Nanobody design against a Chloroflexota hydrogenase maturation protease

The target was a hydrogenase maturation protease from Chloroflexota.

Target sequence: MKTLVLGLGNPLLCDDAVGLHTVRRLQPLLSGAADVEVDEDYRGGLRLMERLIGFDRAIIVDAICSGAAPGTVHRLSPDGIPTQHSASAHDANLRTALEFGRQAGAQLPADDRILLIGIEASDVLSFRESLTPEVQAAIPGAVRMILEELEAGRGKT

Starting nanobody, numbered sequentially like the target: QVQLQESGGGLVQAGGSLRLSCAASGRILSFDLVGWYRQAPGKERELVATIFERGGRAYADSVRGRFTIARDNAKNTVYLQMNSLNPEDTAVYYCNALVEDASDGDFKDYWGQGTQVTVSS

In silico complex, binder last:
């Protein structure tokens, strides 16, 4: 099983970078795992879909603006992504892009093998390289959630 | 607006080769997906080959190893090299391009008129 863990975001737009910070925290913890690739990107849609080609599973970490309290961590599938406009929704249109990719012959993970970790943002518009405190505080929980998803037997201890 | 023009079809004997071209004209958009499809008489249109924005390629099982899709970005053209043709490859071949519009996120889908490929035994 080959897994992609992908953080999405713009590092210059405050909480929009939370996915990037999360995967940077994961990277040293996963350096010995030959079956897991950790990466960063900023693009959604068809370009995000293309990044998933050749993987059996994907975990995508991104900021979300859904009206929940900042720092809330959501587990979503591609079908559960809010389609309403959000300034930080880099994974908007992912469901449609996956459908186009499959119809065009791409070897993509099944929808139930794509997990989106949405971290509720407070501020995605300020030009700032740091996260707001509530969003920063969500990262350890998001990291634990991702590790539990990846590693067999970890959740039994 | 974008228009797609296929060329390179024709009559060829079994075992022969053809090269199809799909050239875009008009307002040029960055291609995210370009594909070749074919429709034989009495059959549904089917995928033949796709080339993705980053250069990944996909092929239908029936053509894998015989057909190659390639892109020339300088000419805004996608090619389908068809080798070891057999009569079952006889069809109208269509070019399809899909573009994600960065301004509104909509997907725009373009089709050519088709070019006939006939493989005689």

All structures and binding effects here are computed estimates, not measurements.

In round 1, F52->N/F107->Y was predicted to reduce binding sharply. In the starting design, the first reference, CDR2 residue F52 lay against target M49, E50, I53, A104 and A106, and CDR3 residue F107 against target L46, N93, T96, A97 and F100. The variant had no reliable pose. Both replacements added polarity to largely nonpolar contacts, but their effects could not be separated.

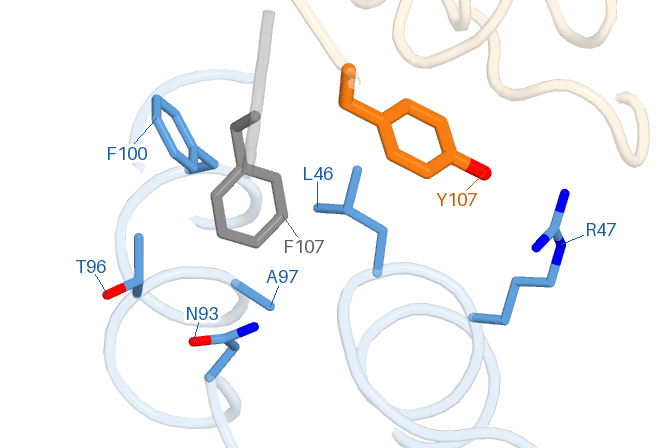
F107->Y overlaid on the reference pose near target L46, T96 and F100, with the old side chain gray, the new one orange and target residues blue. Throughout, dashed lines are the polar contacts of just the one model drawn; the text goes by what most predictions agree on, which may be fewer bonds.

Swapping in D32->S/L33->V in round 2 left predicted binding about equal, and the reference stood. In CDR1, D32 had touched target L46 and L33 target A104. S32 made no lasting contact and V33 only grazed both residues, suggesting that the original contacts contributed little.

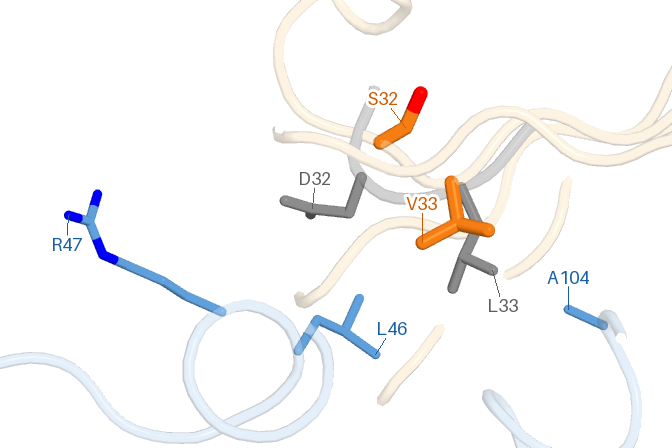
D32->S/L33->V beside target L46, R47 and A104.

Round 3 tried F52->W, which pushed predicted binding far downward. No dependable pose remained. Tryptophan is aromatic too, but was probably too bulky for the space between target M49, I53 and A104.

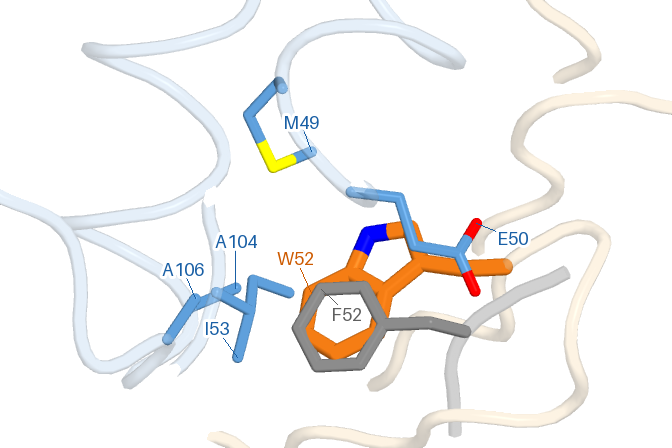
F52->W among target M49, E50, I53, A104 and A106.

Under G56->H in round 4, modelled binding was better, and this became the reference. The CDR2 glycine had only brushed target E50. Histidine hydrogen-bonded to E50 through both side chain and backbone, and rested against it and target I53. A ring offering both polar and nonpolar contact apparently suited this mixed surface.

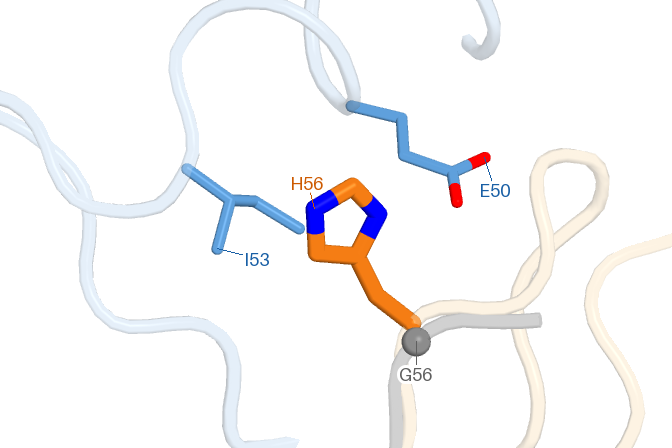
G56->H beside target E50 and I53.

In round 5, E53->D/R54->Y did not appreciably alter predicted binding and was not kept. Like E53, binder D53 formed a salt bridge with target R47 and a backbone hydrogen bond to target E50. Y54 traded arginine's salt bridge with target D41 for a hydrogen bond, while removing a positive charge near target R47 and R51. Binder F52 lost touch with target A104. Gains and losses may have cancelled.

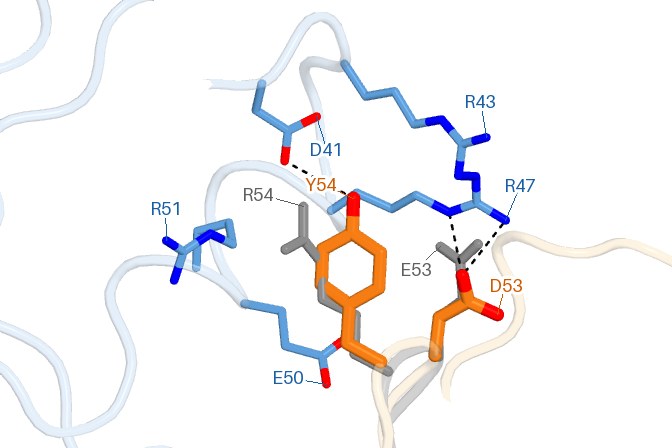
E53->D/R54->Y near target D41, R47, E50 and R51.

Swapping in L33->W/F52->Y in round 6 gave a much weaker predicted binder, with no trustworthy pose. Both original side chains had touched target A104, so enlarging them may have crowded that spot, though neither replacement was tested alone.

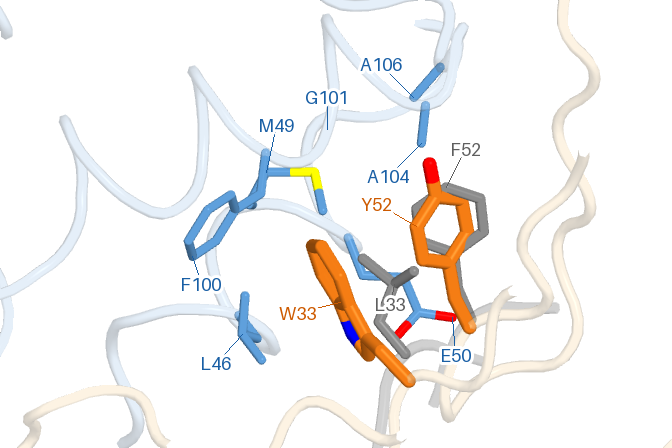
L33->W/F52->Y near target M49, F100 and A104.

Round 7's E100->G pushed predicted binding downward. This CDR3 glutamate had hydrogen-bonded to the backbone of target L46, which glycine hardly reached. Binder R54 also lost its packing against target R47. The missing hydrogen bond was a likely cause, perhaps along with a looser loop.

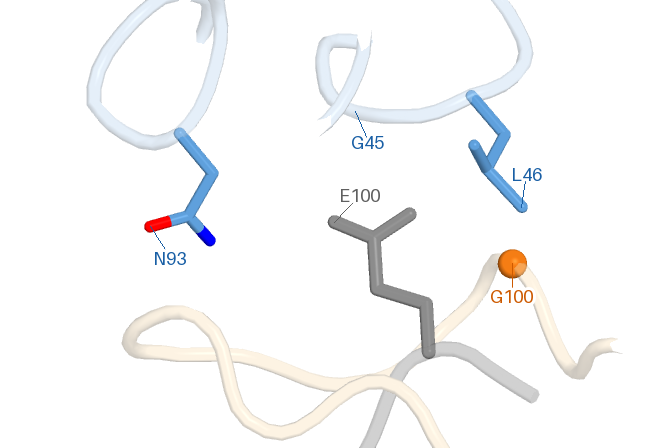
E100->G near target G45, L46 and N93.

Under L33->F/R54->L in round 8, computed binding was better, and both were carried forward. F33 kept leucine's contact with target A104 and also reached target M49. L54 gave up the salt bridge to target D41 and the contact with R47, but still lay against target E50 and R51 and kept the backbone bond to E50. Fuller nonpolar packing and less repulsion from the target arginines could each have helped.

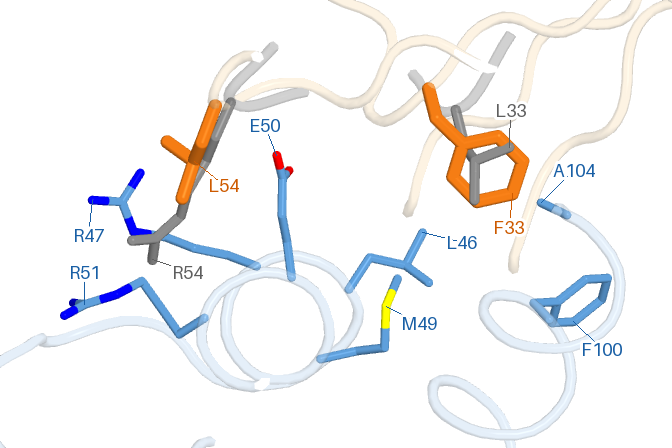
L33->F/R54->L near target M49, E50, R51 and A104.

In round 9, L54->Y/F107->W greatly reduced predicted binding. Y54 added contact with target R47, while W107 stayed on target L46, T96, A97 and F100 but lost N93. Binder F33 and T50 both came away from target A104, and T50 lost its hydrogen bond to that residue's backbone. The larger rings may have shifted the binder off this patch.

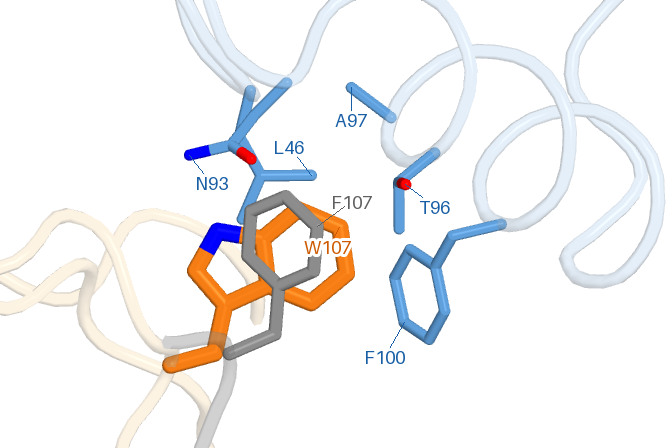
F107->W among target L46, N93, T96, A97 and F100.

Swapping in G105->H/F107->L in round 10 produced a weaker predicted binder. Binder H105 kept glycine's backbone hydrogen bond to target N93 and added contact with target A89. L107 no longer reached target N93 or A97, and binder F33 and E100 lost packing on target A104 and L46, respectively. Leucine may have underfilled the site, but the histidine could also have contributed.

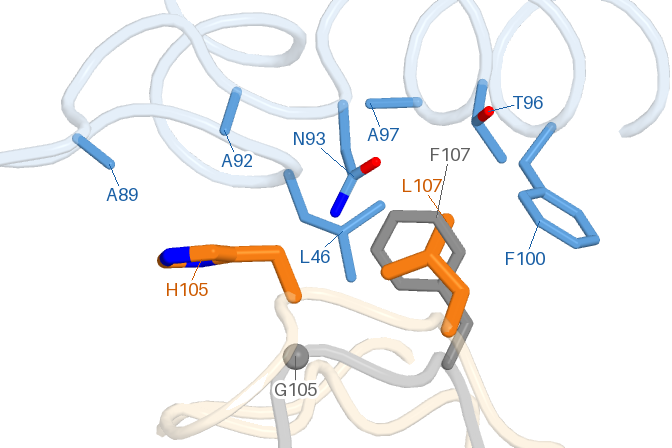
G105->H/F107->L near target L46, A89, N93 and F100.

Round 11 combined D32->N/F52->L, which pushed predicted binding steeply downward and left the pose uncertain. Binder D32 had no stable target contact in this reference, so suspicion fell mainly on the loss of the F52 ring.

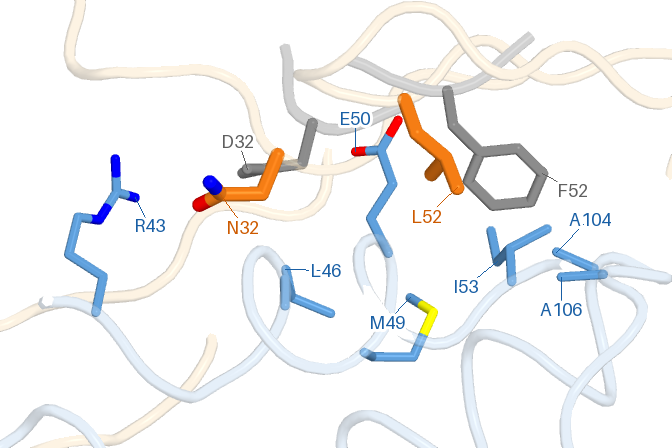
D32->N/F52->L near target L46, M49, I53 and A104.

Under F52->L alone in round 12, modelled binding was also far worse. Leucine still touched target M49 and E50 but fell short of I53, A104 and A106, and binder T50 lost its hydrogen bond and packing at target A104. Hydrophobicity alone seemed insufficient without phenylalanine's size and shape.

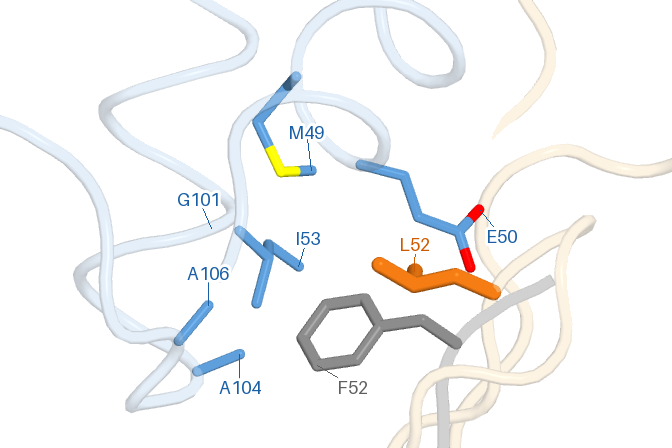
F52->L among target M49, E50, I53, A104 and A106.

In round 13, L54->Y reduced predicted binding. Tyrosine kept leucine's interactions with target E50 and R51 and added R47, so the contacts did not explain the loss. The drop was smaller than in round 9, suggesting that F107->W had carried a cost of its own.

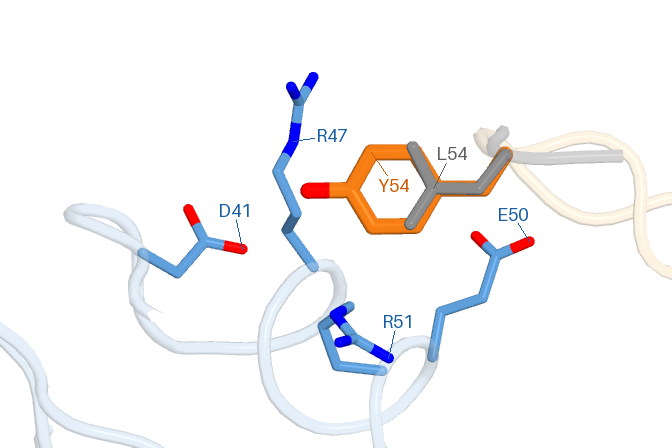
L54->Y near target D41, R47, E50 and R51.

Swapping in F52->N/E53->G in round 14 left a far weaker predicted binder that could not be placed reliably. This removed both the F52 ring and the side chain of binder E53, which in this reference formed a salt bridge with target R43. Given the earlier results at position 52, losing the ring may have been enough.

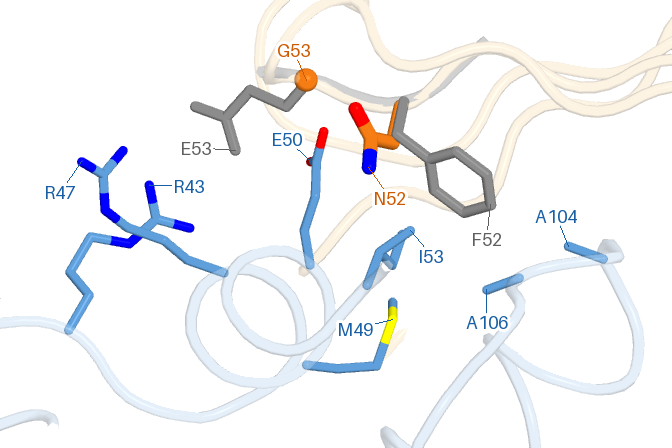
F52->N/E53->G overlaid on the reference pose near target R43, M49, E50 and I53.

Round 15's L98->V/E100->Q pushed predicted binding upward, giving a new reference. In CDR3, V98 kept leucine's contact with target F100 but not with target L46. Q100 preserved glutamate's packing on L46 and the hydrogen bond to its backbone, so that bond apparently needed no charge. A neutral amide may be cheaper to bury, but the contacts did not explain the gain or show which replacement supplied it.

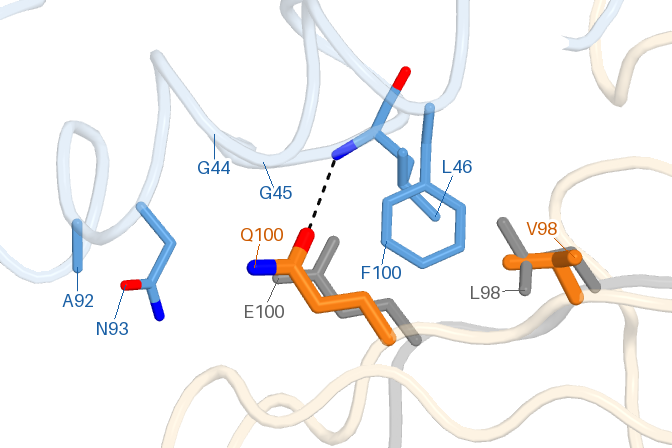
L98->V/E100->Q near target G45, L46 and F100.

Under E53->P in round 16, computed binding was much worse. Proline touched target E50 but lost both the backbone hydrogen bond to it and the salt bridge to target R43, and binder H56 stopped packing against E50. With no backbone NH and a rigid ring, proline probably distorted this stretch of CDR2.

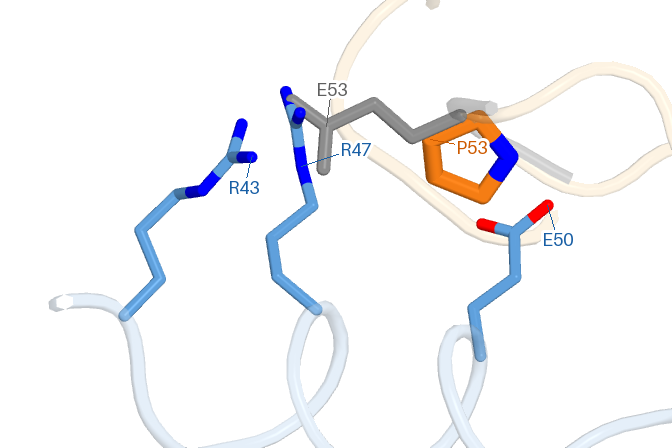
E53->P near target R43, R47 and E50.

In round 17, D109->Q left predicted binding essentially unaltered and was not adopted. The CDR3 aspartate had made no persistent contact and glutamine only skimmed target F100, consistent with a position at the edge of the interface.

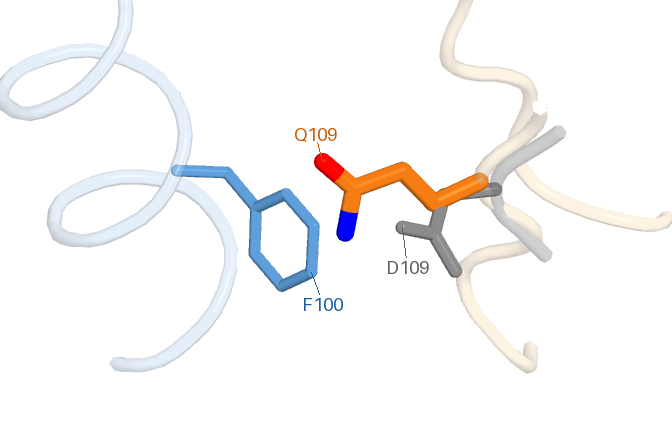
D109->Q beside target F100.

The best design was the round 15 reference, carrying L33->F/R54->L/G56->H/L98->V/E100->Q. It had a confidently modelled interface and was predicted to bind far better than the starting nanobody.

Final sequence: QVQLQESGGGLVQAGGSLRLSCAASGRILSFDFVGWYRQAPGKERELVATIFELGHRAYADSVRGRFTIARDNAKNTVYLQMNSLNPEDTAVYYCNAVVQDASDGDFKDYWGQGTQVTVSS

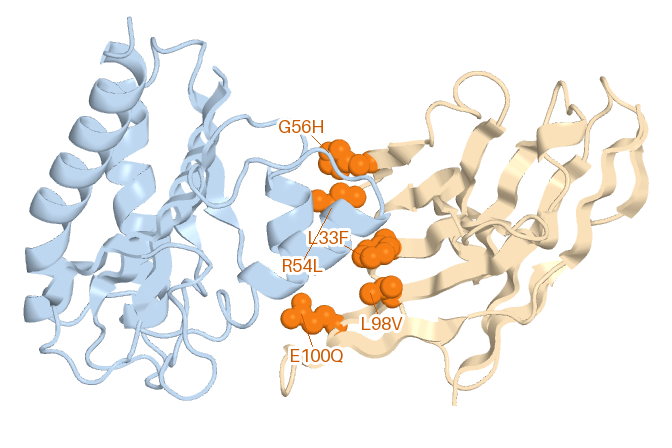
The final complex, with the target pale blue, the binder pale orange and side chains that differ from the start as orange spheres.

Overall, the predictions favored phenylalanine at binder position 52, against target M49, I53, A104 and A106, and at 107, against target L46, T96, A97 and F100. Every variant that changed either fared worse, although 107 was never changed alone. Around target E50, they favored histidine at binder 56 and an acidic residue at 53, able to make a backbone hydrogen bond and pair with a target arginine. Binder 100 suited a polar side chain reaching the backbone of target L46, and T50 held the backbone of target A104 in the best design.

Binder F33 with L54, and V98 with Q100, were favored as pairs, while positions 32 and 109 appeared to matter little. The replacements to avoid were larger, smaller or more polar residues at 52 and 107, proline at 53, tyrosine in place of L54, and glycine at 100.